Substitutions in a nanobody directed at Rho

The target is transcription termination factor Rho from Bacillales, possibly a single domain of it.

Target sequence: MNWEDVCQAFPEQWVLIEAVQAHTNEESERILDEIAPLKKFSNSPDAMRAYQKIHRNDPRRELYVLHTSRKEPNIIEKKWVGVRK

Starting nanobody, numbered sequentially and not by an antibody scheme: DVQLVESGGGLVQAGGSLRLSCAASGFTLSGYAIYWGRQAPGKGREWVSGIFGDGGLKAYASSVKGRFTISRDNAKNTLYLQMNNLKPEDTALYYCAKIESPGRKTLYWGQGTQVTVSS

Predicted complex (target, then binder):
Amino acid sequence: MNWEDVCQAFPEQWVLIEAVQAHTNEESERILDEIAPLKKFSNSPDAMRAYQKIHRNDPRRELYVLHTSRKEPNIIEKKWVGVRK
Amino acid sequence: DVQLVESGGGLVQAGGSLRLSCAASGFTLSGYAIYWGRQAPGKGREWVSGIFGDGGLKAYASSVKGRFTISRDNAKNTLYLQMNNLKPEDTALYYCAKIESPGRKTLYWGQGTQVTVSS
Repeated sequence: MNWEDVCQAFPEQWVLIEAVQAHTNEESERILDEIAPLKKFSNSPDAMRAYQKIHRNDPRRELYVLHTSRKEPNIIEKKWVGVRK
Repeated sequence: DVQLVESGGGLVQAGGSLRLSCAASGFTLSGYAIYWGRQAPGKGREWVSGIFGDGGLKAYASSVKGRFTISRDNAKNTLYLQMNNLKPEDTALYYCAKIESPGRKTLYWGQGTQVTVSS
């Protein structure tokens, strides 16, 4: 699923999603090429608790809590690329 | 090893029905997100329907809502897609896909089963 598919399937809800395939473009935007929705919620605290539970058990999973009212995920990958001389 | 084998495709007249099966091996379907996708000739892949989370969340693309029904038989470790009132635009290679967890960098998917709907 792309983000548009997720928004059509779960309108006006908080979702916990997994990025199954993703890449970062030259502008440091994280582009989600393939998304799997895991759970839906009516409020952000419940979504965040579900995120934290999964993240604690497997921090390598790329998870996001987003509201489907958003047109785009607007995920910015923060890269620390400092050289410390 | 994880394997997904699709079956039940074929040629059907418009308005007809088909039931697709996705037999899973190497993992237990219950508790995993799994979905049906399709690809028409000369088009990109389209998401169709899925069972997500711990199997309680079913979703359908708007183009198939009300016509297609996804279900899962945990005893047979098999995912189903009941397709009713088929239209020529439903013609595609249908495949099932599983989200790999943990470390889910890879989407597992089968080779697909062809559905062709004649007008």

All structures and outcomes here are computed predictions, not laboratory measurements.

Candidate 1. The starting nanobody is the first working design, and it has no reliable placement on the target, so the contacts of its CDR2 residue Phe52 are unknown. How does F52L look for binding?

Prediction: Poor; binding deteriorates. Leucine trades the aromatic ring for a smaller, branched side chain, but the complex remains too uncertain to explain the loss. Phe52 stays.

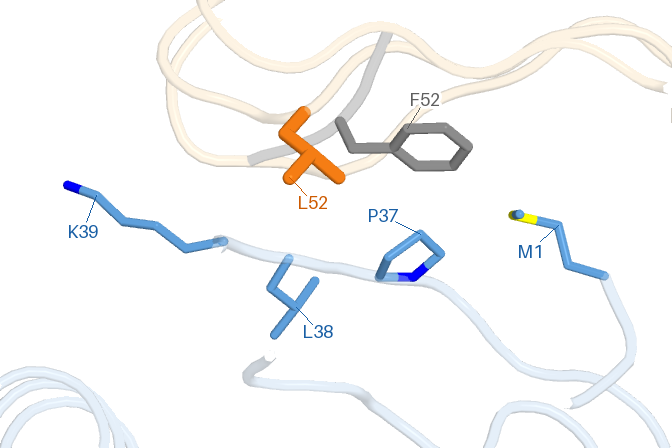
F52L, with the old side chain in gray, the new one in orange, and target Met1, Pro37, Leu38 and Lys39 in blue. The close-ups each come from a single predicted structure, whose polar contacts are dashed; some don't hold up in repeat predictions, and the text doesn't count them.

Candidate 2. I99R/L107K puts positive charges in place of two hydrophobic CDR3 residues whose partners are unknown. Is there any binding benefit?

Prediction: None; the pair is a liability and is dropped. The binder still has no dependable position from which to infer a cause.

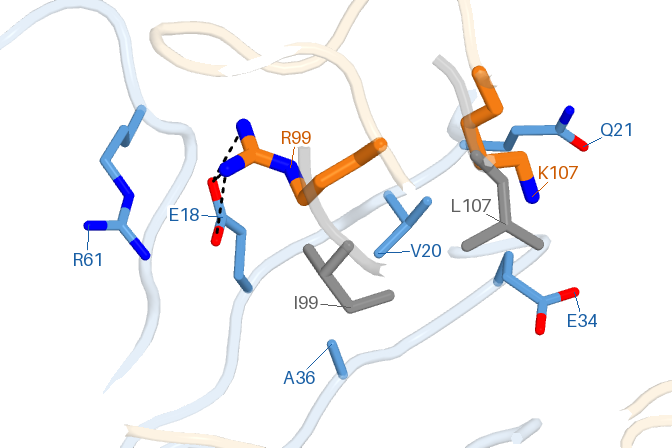
I99R/L107K, with target residues including Glu18, Val20, Glu34 and Arg61.

Candidate 3. Imagine A59I/R104H/K105V/L107F, which enlarges Ala59 in CDR2 and makes CDR3 less positive and more hydrophobic, all at positions with no established contacts. How would its affinity compare?

Prediction: Lower affinity than the working design, which stands. The placement is again uncertain, and no single substitution can be blamed.

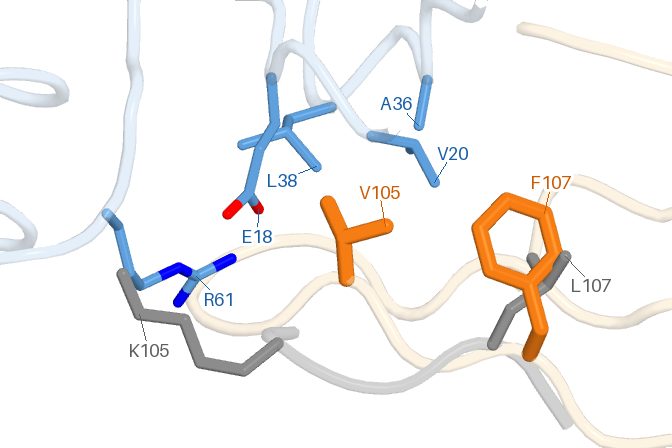
K105V/L107F, with the old binder laid onto the new pose, beside target Glu18, Val20, Ala36, Leu38 and Arg61.

Candidate 4. Pro102 in CDR3 has no known partner. Does the P102G variant retain less affinity than the working design?

Prediction: No, it retains about the same. Glycine should make the loop more flexible, but no well-defined complex emerges, and Pro102 is kept.

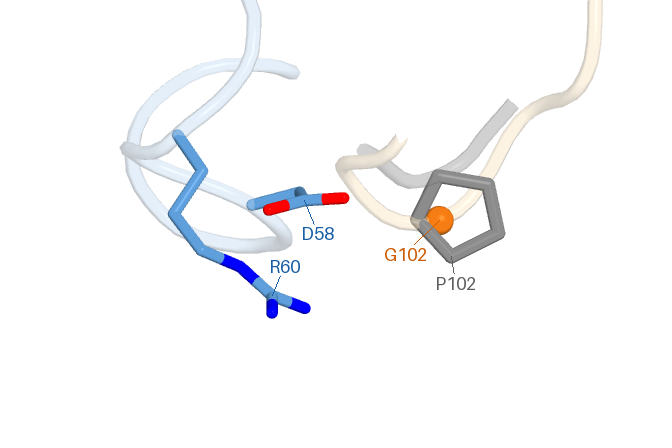
P102G, with target Asp58 and Arg60.

Candidate 5. F52Y/S101T adds a hydroxyl to Phe52 in CDR2 and a methyl to Ser101 in CDR3, neither of which has defined contacts. In which direction does binding move, if at all?

Prediction: Sharply upward, and the binder now takes a definite position. Its Tyr52 rests against target Met1, Ala36 and Pro37, while its Thr101 meets target Glu18. The ring plausibly suits that largely nonpolar patch, although this comparison cannot divide the credit between the substitutions. Both enter the working design.

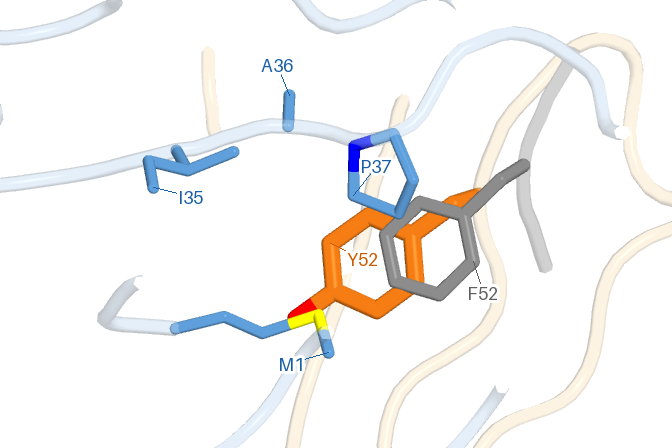
F52Y, with target Met1, Ile35, Ala36 and Pro37.

Candidate 6. In CDR2, Gly53 grazes target Pro37 and Leu38, and Ala59 lies against target Phe10. In CDR3, Pro102 meets target Arg61 and Lys105 meets target Val20. What does G53Y/A59L/P102E/K105Y do to recognition?

Prediction: Recognition suffers badly, and the binder can no longer be placed reliably. Bulkier side chains may crowd a close-fitting surface, but their separate effects are unknown. The set is discarded.

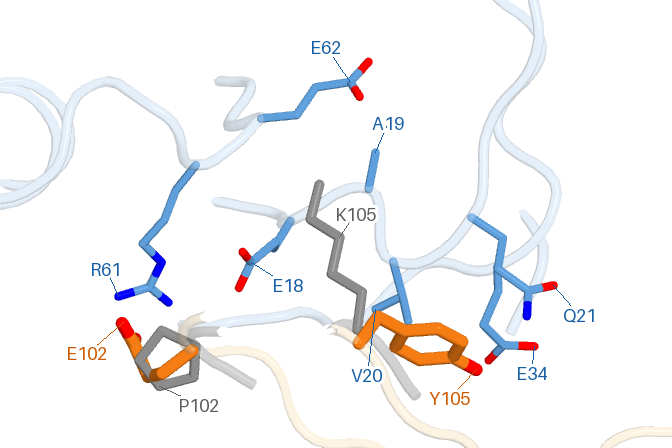
P102E/K105Y laid onto the earlier design's pose, with target residues including Val20, Arg61 and Glu62.

Candidate 7. Leu29, Gly31 and Ala33 in CDR1 and Arg104 in CDR3 make no consistent contact with the target. How does L29I/G31N/A33G/R104D look for binding?

Prediction: Poor; binding weakens, and the set is not kept. The new residues make no steady contact either, though binder Leu57 gains one with target Lys39. The contacts do not explain the decline; altered loop shape or charge might.

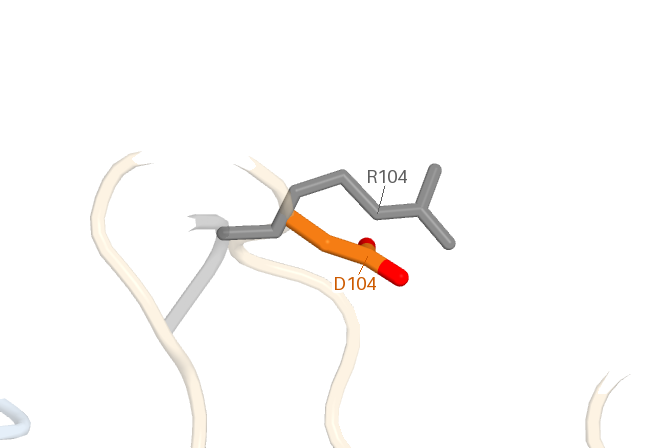
R104D, with no target residue close enough to be drawn.

Candidate 8. Lys58 in CDR2 only brushes target Phe10. Does K58I bring any binding benefit?

Prediction: Yes, a benefit is expected, and K58I joins the working design. Ile58 has no lasting contact with the target, so the gain is probably indirect. A beta-branched residue might steady the backbone that carries the binder's Leu57 and Ala59.

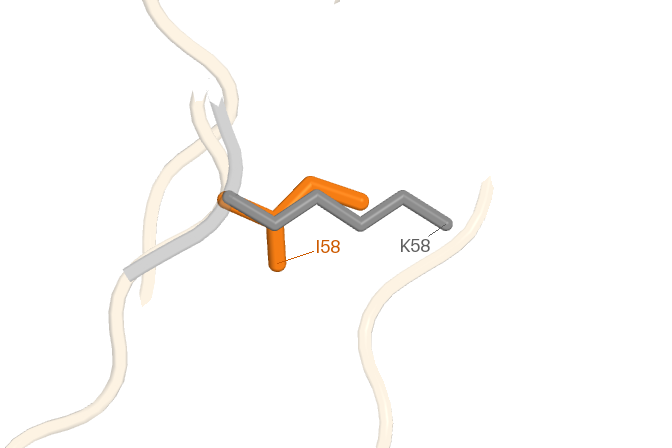
K58I, with no target residue near enough to appear.

Candidate 9. Leu57 in CDR2 nestles among target Phe10, Pro37, Leu38, Lys39 and Lys40. Imagine a binder that differs only by L57D. How would its affinity compare?

Prediction: Far lower affinity, with no trustworthy arrangement of the complex. Two target lysines might seem to invite an acid, but lysine also has a long hydrocarbon stem, and the other neighbours are nonpolar. Aspartate probably gives up that packing and is costly to remove from water. Leu57 stays.

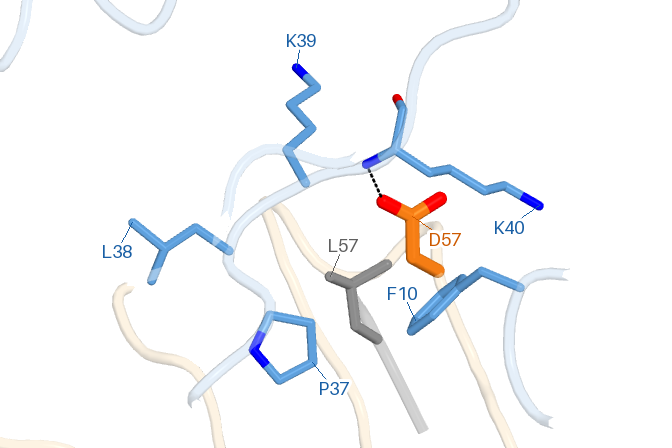
L57D, with target Phe10, Pro37, Leu38, Lys39 and Lys40.

Candidate 10. Binder Leu57 occupies that same patch. In CDR3, Ile99 touches target Val20, and the Gly103 backbone hydrogen-bonds to target Glu18. Binder Lys105 lies on target Val20 and forms a salt bridge with target Glu62, near the like charge of target Arg30. Does L57D/I99L/G103Y/K105V retain less affinity than the working design?

Prediction: Yes, much less, and the binder loses its defined position. L57D alone causes a large loss, so little can be said of the CDR3 substitutions except that they fail to rescue it. None is kept.

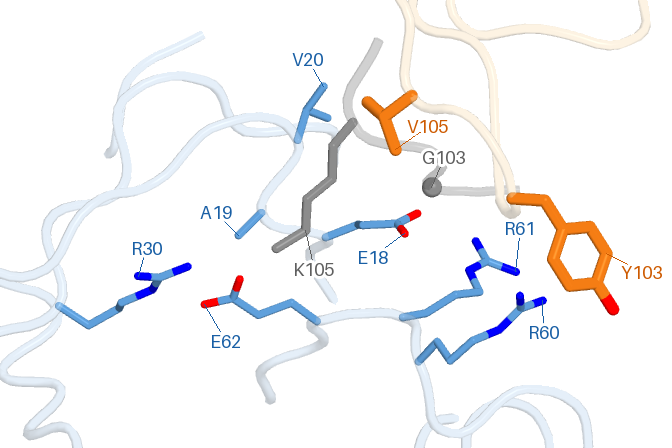
G103Y/K105V laid onto the earlier design's pose, with target residues including Glu18, Val20, Arg30 and Glu62.

Candidate 11. Tyr35 in CDR1 leans on target Glu34, and Leu107 in CDR3 on target Val20 and Glu34. Binder Gly53 and Leu57 face the target's stretch around Pro37 and Leu38. Which way, if any, does binding shift with Y35G/G53Q/L57N/L107Q?

Prediction: Steeply downward, leaving no credible placement. Removing a ring and turning two leucines polar probably strips packing from several places at once. The working design is unchanged.

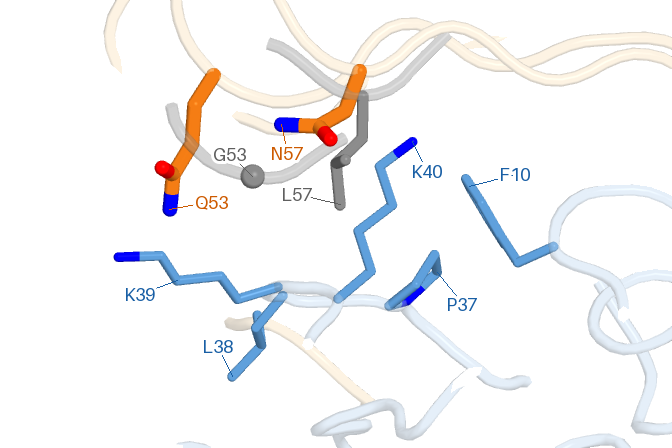
G53Q/L57N laid onto the earlier design's pose, with target Phe10 and Pro37 through Lys40.

Candidate 12. Ser30 in CDR1 and Thr106 in CDR3 have no steady partners. Binder Lys105 pairs with target Glu62 near target Arg30, and both it and binder Leu107 touch target Val20, the leucine also reaching target Glu34. How does S30G/K105R/T106K/L107I affect recognition?

Prediction: Recognition improves, and this becomes the working design. Binder Arg105 hydrogen-bonds to the backbone of target Arg60, and binder Ile107 sits against target Gln21 and Glu34. The new Gly30 and Lys106 have no steady partners. The unchanged Tyr32 in CDR1 gains a hydrogen bond to target Glu18 and packing against target Ala36 and Leu38. The loops may have settled into a better fit, but no one substitution can claim the gain.

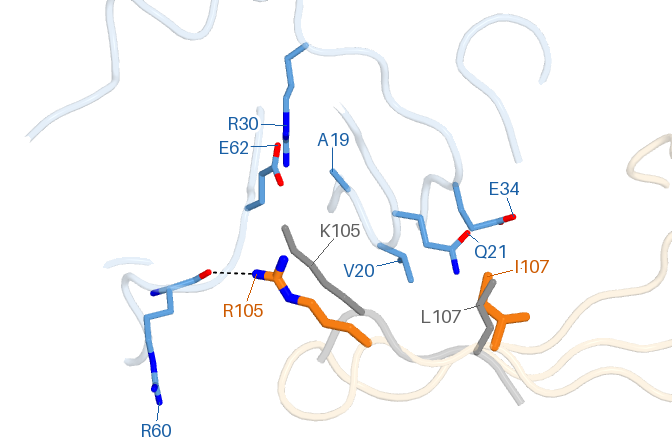
K105R/L107I, with target residues including Val20, Gln21, Glu34, Arg60 and Glu62.

Candidate 13. Binder Tyr52 lies against target Met1, Ala36 and Pro37, while its neighbour Gly53 skims target Pro37 and Leu38. How does Y52K/G53A look for binding?

Prediction: Very poor; binding falls greatly and the complex becomes ill-defined. A flexible, charged lysine is probably a weak stand-in for the ring, and the added methyl at position 53 may also hurt. Neither is adopted.

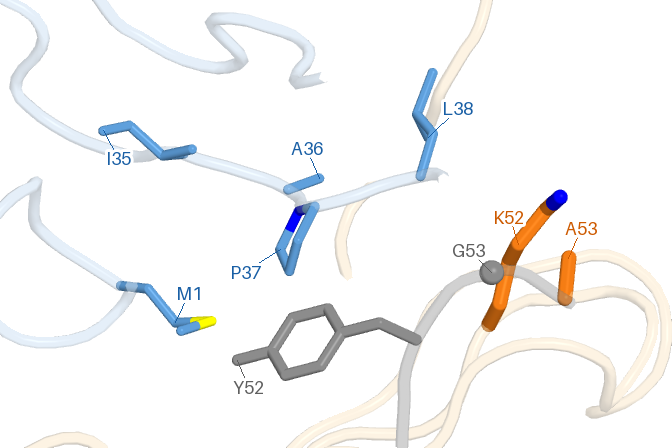
Y52K/G53A, with target Met1 and Ile35 through Leu38.

Candidate 14. Ala33 in CDR1 makes no sustained contact with the target. Is there any binding benefit from A33S?

Prediction: None; it is a liability. Ser33 lightly touches target Ala36, but the adjacent binder Tyr32 loses its hold on target Glu18, Ala36 and Leu38. Alanine may help to position that tyrosine, and it stays.

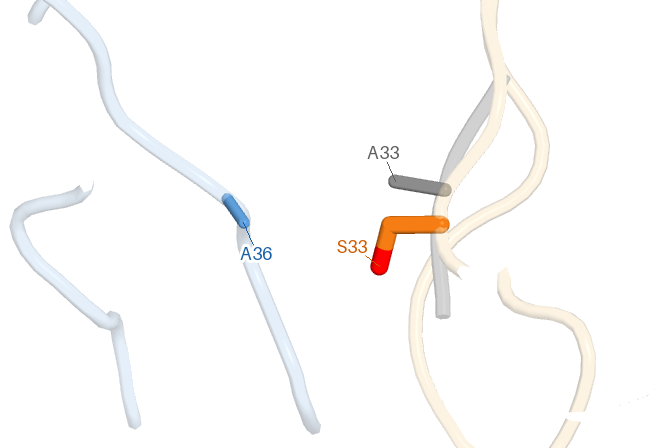
A33S, with target Ala36.

Candidate 15. Binder Arg105 hydrogen-bonds to the backbone of target Arg60. Imagine restoring the original residue with R105K. How would affinity compare?

Prediction: Comparable affinity, roughly unchanged. Lys105 regains the salt bridge with target Glu62, so one polar contact appears to replace another. This suggests that K105R was not the main source of the gain in candidate 12. The working design keeps Arg105.

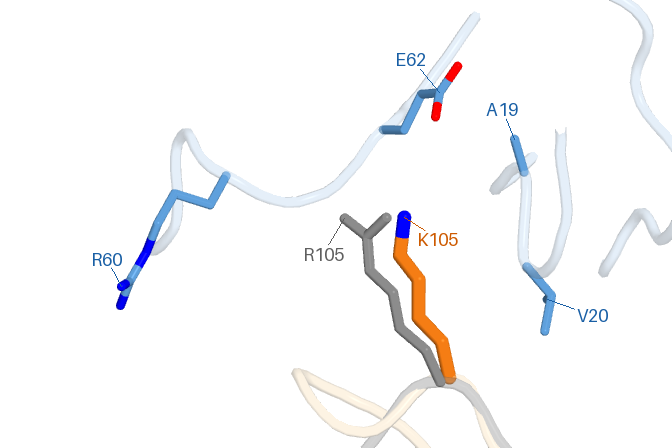
R105K, with target Ala19, Val20, Arg60 and Glu62.

Candidate 16. Y52F removes only the hydroxyl from the binder ring that contacts target Met1, Ala36 and Pro37. Does this variant retain less affinity?

Prediction: Yes, far less. Phe52 keeps only the contact with target Pro37, and binder Tyr32 loses its hydrogen bond and packing as well. The hydroxyl has no identified hydrogen-bond partner, so it may act by setting how the ring, and with it the binder, is seated. This supports a major role for F52Y in candidate 5. Tyr52 is retained.

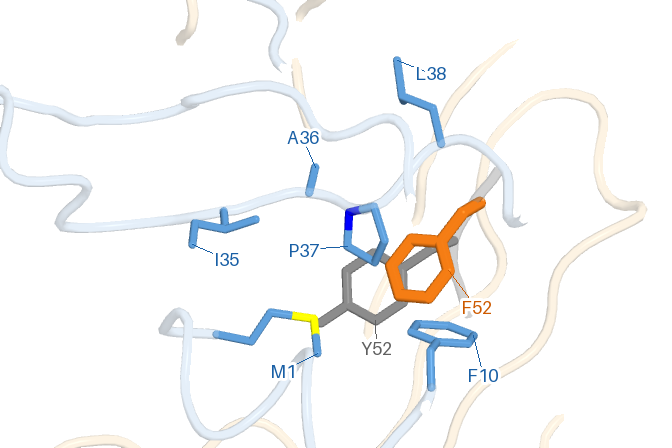
Y52F, with target Met1, Phe10 and Ile35 through Leu38.

Candidate 17. Ile107 in CDR3 rests on target Gln21 and Glu34. What is the direction of any binding change with I107T?

Prediction: Downward; binding deteriorates. Thr107 forms a hydrogen bond to target Glu34, but the isoleucine's packing is gone and binder Tyr32 again disengages. The new bond apparently does not repay those losses, and Ile107 stays.

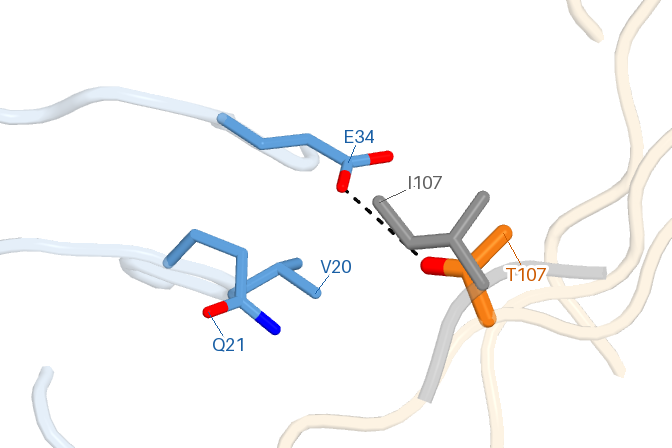
I107T, with target Val20, Gln21 and Glu34.

Candidate 18. R105I puts a nonpolar side chain in place of the CDR3 arginine that bonds to the backbone of target Arg60. What happens to recognition?

Prediction: Recognition suffers, so Arg105 remains. Ile105 settles against target Val20, but the bond to target Arg60 disappears, and binder Tyr35 and Ile107 both lose contact with target Glu34. Since lysine serves about as well as arginine, the position seems to favor a long, positive side chain able to reach a polar partner.

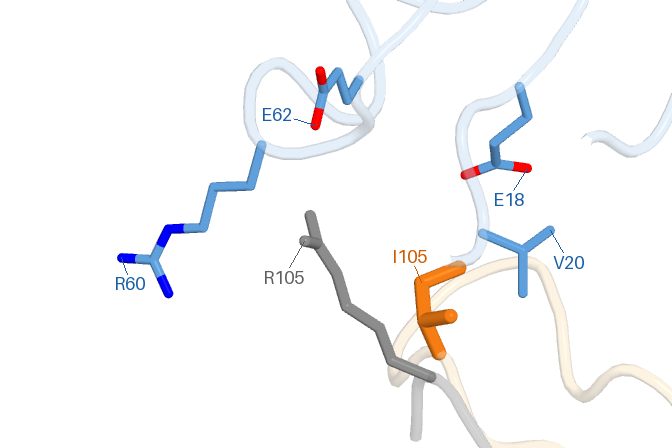
R105I, with target Glu18, Val20, Arg60 and Glu62.

The best design overall is candidate 12, which carries S30G/F52Y/K58I/S101T/K105R/T106K/L107I. It is predicted to bind far better than the starting nanobody, and its interface is modelled with confidence.

Final sequence: DVQLVESGGGLVQAGGSLRLSCAASGFTLGGYAIYWGRQAPGKGREWVSGIYGDGGLIAYASSVKGRFTISRDNAKNTLYLQMNNLKPEDTALYYCAKIETPGRRKIYWGQGTQVTVSS

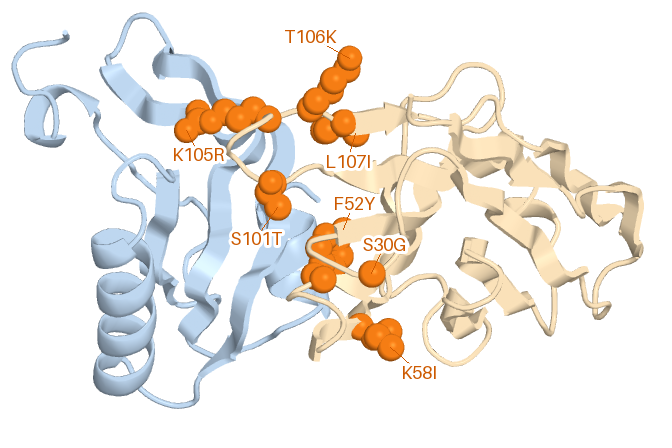
The whole final complex, with the target in pale blue, the binder in pale orange, and side chains that differ from the start as orange spheres.

Against this target, the predictions favor two packing anchors in CDR2. Position 52 calls for tyrosine against target Met1, Ala36 and Pro37, where even phenylalanine falls far short. Position 57 suits a hydrophobic residue such as leucine, lying among target Phe10 and Pro37 through Lys40. Beside it, binder position 58 does better with isoleucine than lysine despite making no steady contact. Binder Gly53 and Ala59 are safest left small, though they were enlarged only alongside other substitutions.

In CDR3, the predictions favor arginine or lysine at 105, reaching the target's Arg60 backbone or Glu62 respectively, and isoleucine over threonine at 107, against target Gln21 and Glu34. Binder Ile99 and Pro102 add packing on target Val20 and Arg61, and framework Trp47 covers target Met1 and Asp5. In CDR1, Tyr32 and Tyr35 hydrogen-bond to target Glu18 and Glu34 respectively, and alanine is preferred to serine at 33.

The predictions argue against putting charge on the CDR2 anchors, exchanging the packing at 107 for a small polar group, or making 105 nonpolar. They also favor leaving the CDR1 tyrosines seated, since several single substitutions that lower predicted binding break those tyrosines' contacts from elsewhere in the binder.